Designing a minibinder against a Cloacibacillus diphosphokinase

The target is 2-amino-4-hydroxy-6-hydroxymethyldihydropteridine diphosphokinase from Cloacibacillus, an enzyme of folate biosynthesis. The site consists largely of loops, with aromatic residues and prolines interspersed among charged side chains.

Target sequence: MSDKRIFLAFGSNLGNRLEHLKAALKYLEEHGVRIESKSRVWETAPWGETDQPAFLNMCASARTDLDPFALLRLLKNAEADLGRRESSHWGPREIDIDIIFFGSLVMNDQKLTIPHPYMHERGFVLKPLSEIAPDEEHPVSHKTVSEMLSELPKAELENMVWISEI

Starting binder, 80 residues in three helices: MTTKEQYDKLAKEAIEALDYYEDNQKNFSEEDKQAFIEAAKELQKKAKELFKKTKDLEEKYFLYKYYLNLLDAQRLIESQ

All structures and binding effects described here come from computational prediction, not from experiment. Each variant mutates the best binder so far, called the reference.

1. Problem: What does Y21W/L57F do in helices 1 and 3? Solution: Predicted affinity increases, and this variant becomes the reference. Binder Tyr21 had no steady partner, whereas Trp21 rests against target Trp90, which also gains contacts with binder Ile15 and Glu22. Phe57 meets target Gln52 and Pro53, as leucine did. Better enclosure of Trp90 may explain the gain, though neither mutation is tested alone.

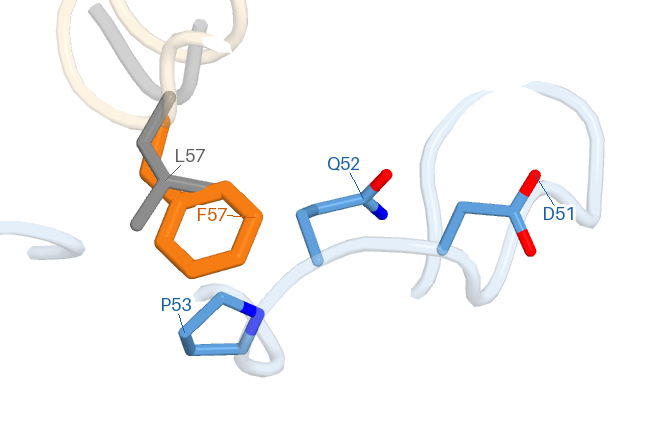
L57F beside target Asp51, Gln52 and Pro53, with the old side chain gray, the new one orange and target residues blue. Each close-up shows one of several predicted models, with close polar atoms joined by dashes; the text follows the consensus of the predictions, so the two can differ.

2. Problem: How does F51N/Y67D fare in helices 2 and 3? Solution: It is predicted to be strongly deleterious. Binder Phe51 lay against target Pro46, Trp47 and Glu49, and binder Tyr67 also covered Trp47. The variant cannot be placed reliably, so its contacts are unknown. Two small polar groups may be poor company for the target's indole ring.

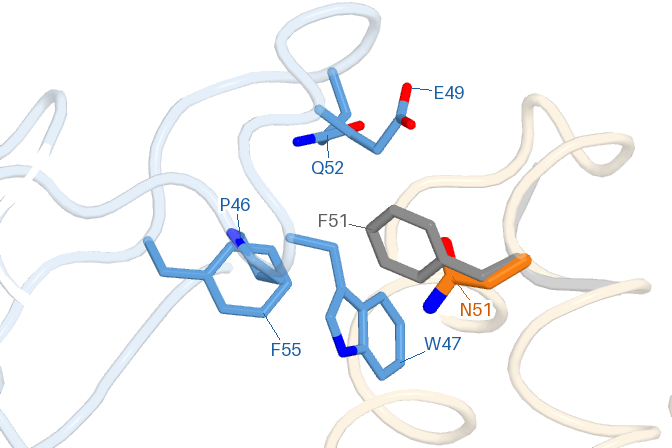
F51N, overlaid on the earlier design's pose, near target Pro46, Trp47 and Glu49.

3. Problem: What follows from F51A/F62Q/Y66D? Solution: Predicted binding is greatly reduced, with no dependable binding mode. The binder gives up the Phe51 ring near target Trp47 and the Phe62 ring against target Leu14 and Pro92. Binder Tyr66 only grazed the target, so aspartate there might instead disturb the binder's fold. The effects cannot be separated.

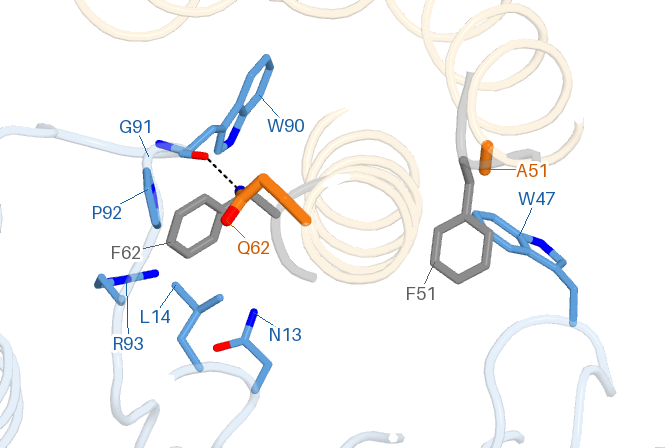
F62Q and F51A with target Leu14, Trp47, Trp90 and Pro92.

4. Problem: How does the calculation judge L18F/K65L/L76Y? Solution: The variant is heavily disfavored, and its placement is uncertain. In the reference, Leu18 touches target Trp90, Leu76 touches target Pro117, and Lys65 forms a salt bridge with target Asp96. Leucine cannot pair with that carboxylate, a plausible cost, although the two new rings could also fit poorly.

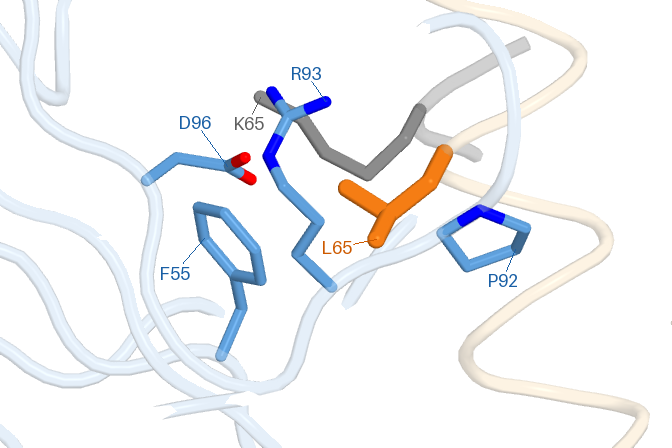
K65L among target Phe55, Pro92, Arg93 and Asp96.

5. Problem: What is the effect of W21Y/L76F? Solution: Predicted affinity decreases. Restored Tyr21 loses the contact with target Trp90 and only brushes Gln110, while binder residues 22, 23 and 25 lose hydrogen bonds. Position 76 trades packing against target Pro117 for a backbone hydrogen bond to Tyr118. Together with the first variant, this suggests that Trp21 helps seat helix 1.

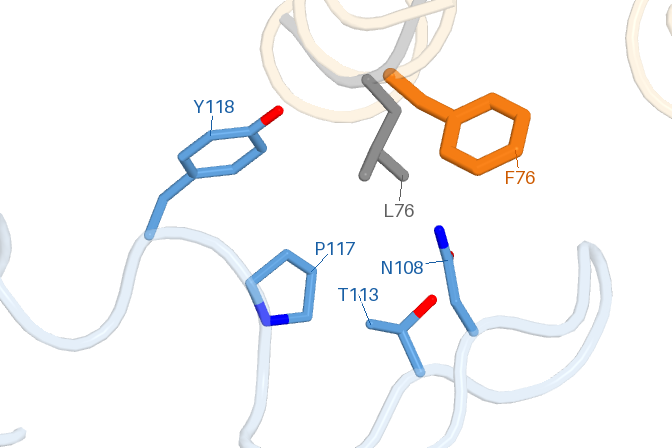
L76F near target Pro117 and Tyr118.

6. Problem: What happens with L18D/D19E/D72T? Solution: These mutations are expected to reduce affinity sharply, and no trustworthy complex emerges. Binder Leu18 gave target Trp90 a nonpolar neighbor, Asp19 scarcely reached that ring, and binder Asp72 paired with target Arg122. Putting charge into a hydrophobic contact and removing a salt bridge could each be costly.

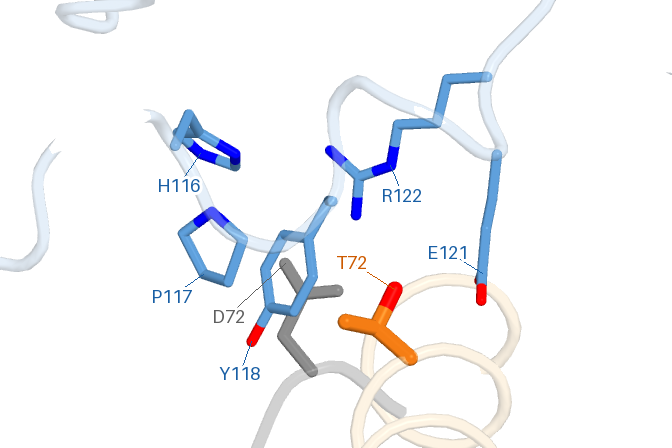
D72T with target Tyr118, Glu121 and Arg122.

7. Problem: Where does Y61K/F62Y, in helix 3, leave the design? Solution: Predicted binding is essentially unchanged, and the reference stays. Binder Tyr61 contacted target Asn13, Leu14 and Phe55 and hydrogen-bonded to Asp96, whereas Lys61 makes only glancing contacts. Tyr62 lies on target Gly91 and Pro92, which binder Lys65 now also reaches, while helix 1 loses hydrogen bonds. Gains may offset losses, or Tyr61 may contribute less than its contacts imply.

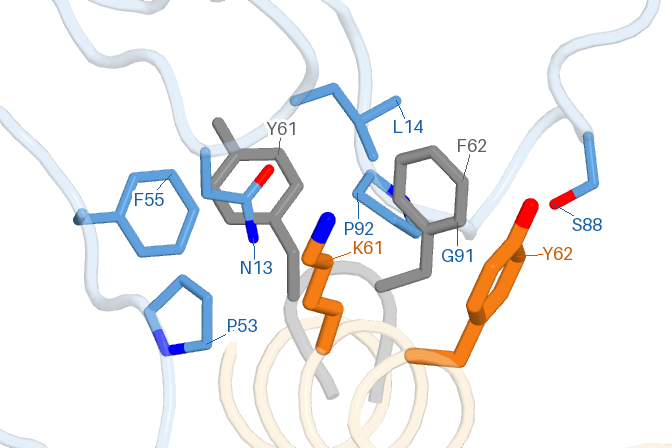
Y61K and F62Y beside target Asn13, Leu14, Gly91 and Pro92.

8. Problem: What is predicted for F57Y/K60H/Y64I, all in helix 3? Solution: Predicted affinity decreases steeply, leaving the binder without a reliable position. Its Phe57 and Lys60 had leaned on target Gln52, while Tyr64 spanned target Pro46, Trp47 and Phe55. A shorter, branched isoleucine probably cannot cover that ring-lined patch, but the other mutations may share the blame.

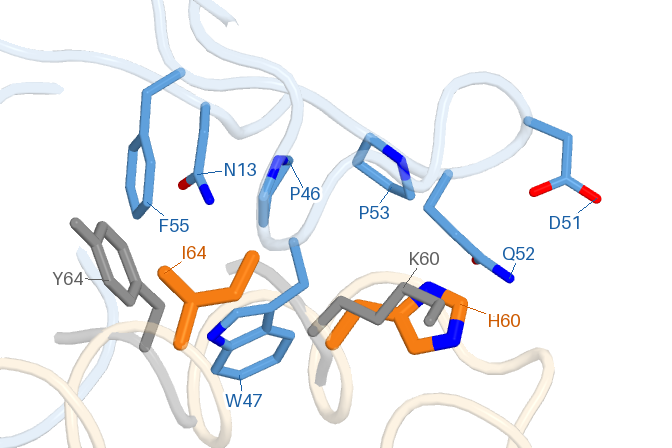
Y64I and K60H with target Pro46, Trp47, Gln52 and Phe55.

9. Problem: What does Y61G do on its own? Solution: It is predicted to be beneficial and is carried forward. Glycine gives up the tyrosine's packing and its hydrogen bond to target Asp96, and binder Lys60 leaves target Gln52. However, binder Phe57, Phe62 and Tyr64 gain contacts with target Ala54, Asn13 and Phe124, respectively. Removing the side chain may let helix 3 settle more comfortably than either tyrosine or lysine allows.

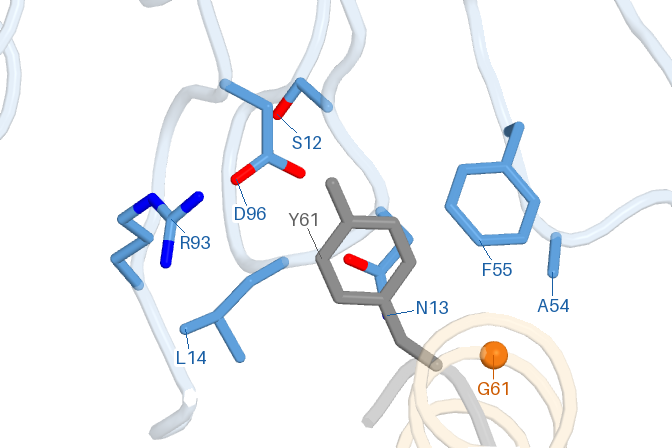
Y61G near target Asn13, Leu14, Phe55 and Asp96.

10. Problem: How does F51M/K65Y/Y66V compare with the reference? Solution: Predicted binding is reduced. Met51 keeps the same partners as phenylalanine, and Val66 has no steady one. Binder Tyr65 reaches target Trp90, Arg93 and Asp96, but lacks the lysine's salt bridge to Asp96 and hydrogen bond to Asn13. As in variant 4, the missing positive charge is a plausible but unisolated cause.

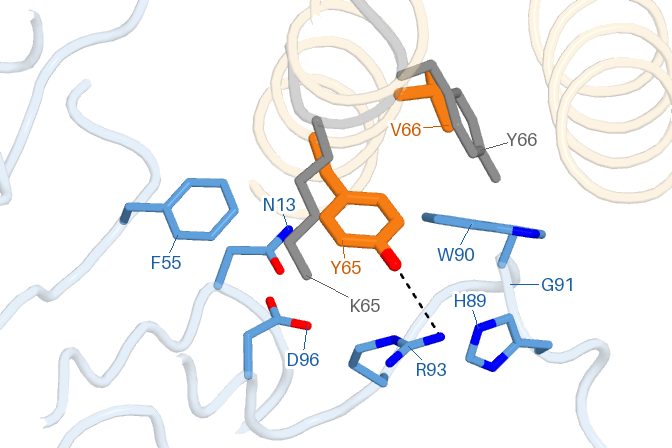
K65Y and Y66V with target Asn13, Trp90, Arg93 and Asp96.

11. Problem: What comes of F51G in helix 2? Solution: The calculation favors it, making it the new reference. Gly51 hardly reaches target Trp47, but binder Lys52 now lies against that ring, and binder Lys60 gains target Pro46 and a salt bridge with Glu49. Contacts with target Ala54 and Phe124 made by Phe57 and Tyr64 lapse. The vacated space seems to admit the lysines, and losing the Phe51 ring is unlikely to explain variants 2 and 3 by itself.

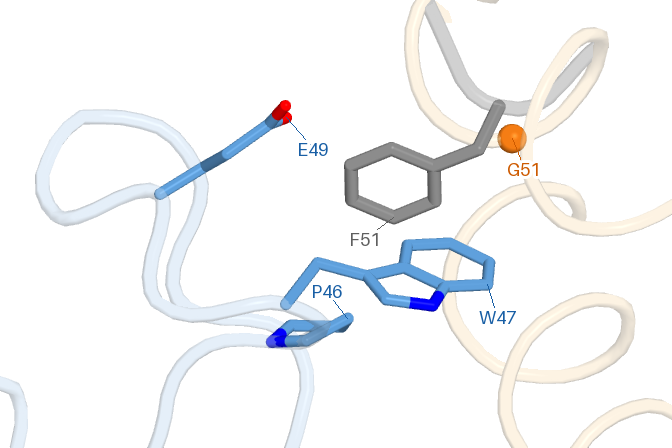
F51G beside target Pro46, Trp47 and Glu49.

12. Problem: What is the outcome of K26Q/G51Y? Solution: The pair is expected to reduce affinity. In the binder's loop, Gln26 hydrogen-bonds to target Gln110, where lysine had packed. Tyr51 contacts target Pro46, Trp47 and Glu49 and bonds to the Pro46 backbone, but the newly gained contacts of binder Lys52 and Lys60 disappear. This reversal suggests that a ring at position 51 competes with those lysines.

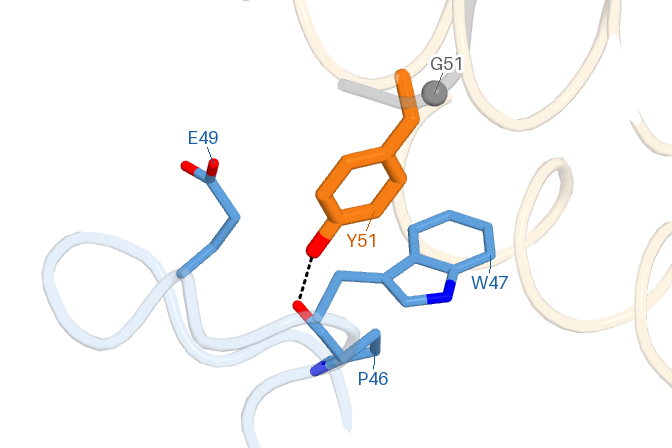
G51Y beside target Pro46, Trp47 and Glu49.

13. Problem: How does E22Y/Q25N/F62Q affect the design? Solution: Predicted binding is improved, and all three mutations enter the reference. Binder Tyr22 gives up the glutamate's hydrogen bonds, lies against target His89, Trp90 and Lys111, and bonds to the Lys111 backbone. Asn25 keeps a hydrogen bond to the backbone of target Gln110, and Gln62 retains only target Pro92. An aromatic bridge between two target loops may be the benefit, though it is not isolated.

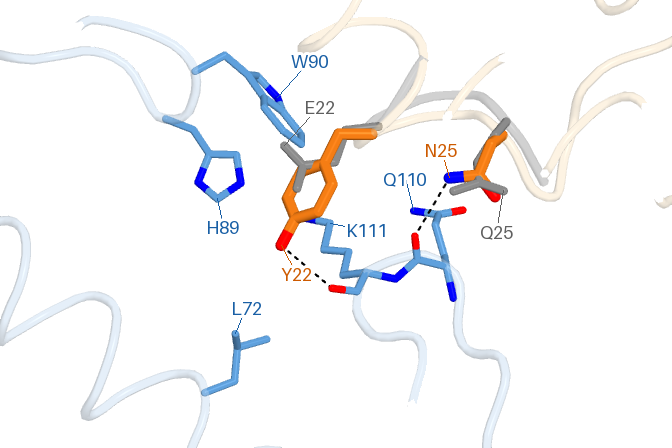
E22Y and Q25N with target His89, Trp90, Gln110 and Lys111.

14. Problem: What does Y22L/D23G do in helix 1? Solution: It is predicted to be deleterious. Leu22 keeps the tyrosine's packing partners but loses its hydrogen bond to target Lys111, and Gly23 loses the salt bridge to that same lysine. Binder Ile15 also leaves target Gly91. Either polar loss could matter, as could glycine loosening the helix.

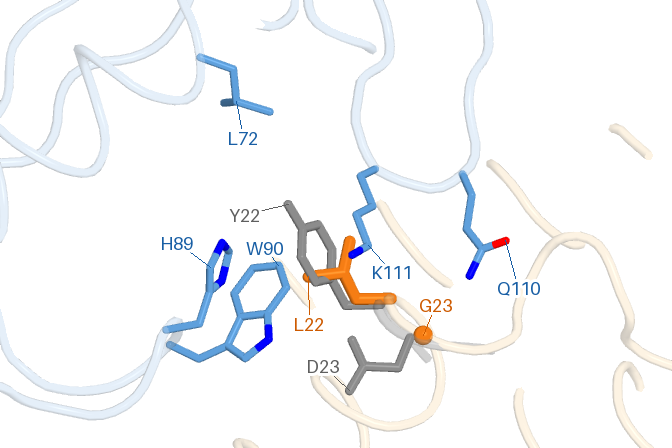
Y22L and D23G near target His89, Trp90, Gln110 and Lys111.

15. Problem: What changes with D23E? Solution: The mutation is predicted to be roughly neutral and is not kept. Like aspartate, binder Glu23 forms a salt bridge with target Lys111 and uses its backbone to bond to target Gln110. Either length of acidic side chain appears to serve.

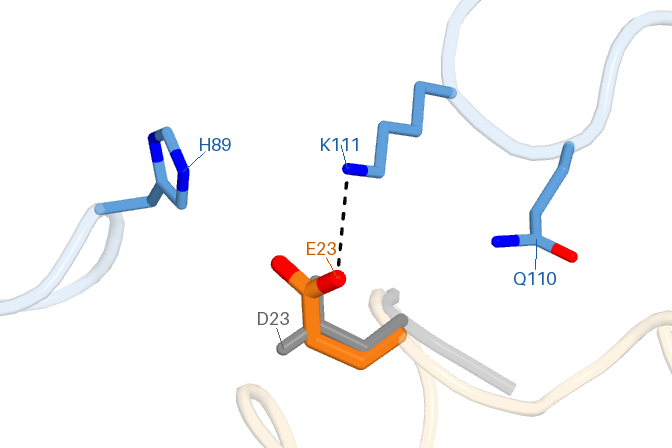
D23E beside target His89, Gln110 and Lys111.

The best design is variant 13, which carries Y21W/E22Y/Q25N/F51G/L57F/Y61G/F62Q. Its predicted binding is greatly improved over the start, and its interface is modelled with confidence.

Final sequence: MTTKEQYDKLAKEAIEALDYWYDNNKNFSEEDKQAFIEAAKELQKKAKELGKKTKDFEEKGQLYKYYLNLLDAQRLIESQ

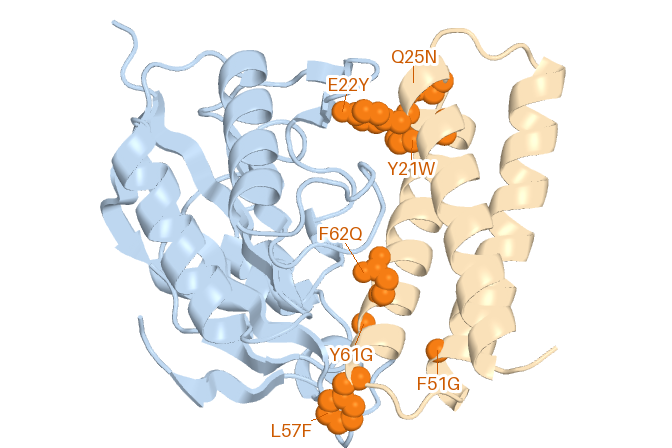
The final complex, with the target pale blue, the binder pale orange and side chains that differ from the start as orange spheres.

The predictions favor a binder that surrounds target Trp90 with nonpolar and aromatic side chains, here Ile15, Leu18, Trp21 and Tyr22, with an acid at position 23 for target Lys111. Along helix 3, the favored designs keep aromatic Tyr64 and Tyr67 against target Trp47, and pair binder Lys60, Lys65 and Asp72 with target Glu49, Asp96 and Arg122, respectively. Most of these preferences are inferred from combined mutations.

Single mutations give the clearest evidence: glycine is favored over the original rings at binder positions 51 and 61, apparently because it makes room for neighboring contacts. The calculations argue against restoring those rings, placing acids at binder positions 18 or 67 beside the target's tryptophans, or removing the charged partners of target Asp96, Lys111 and Arg122.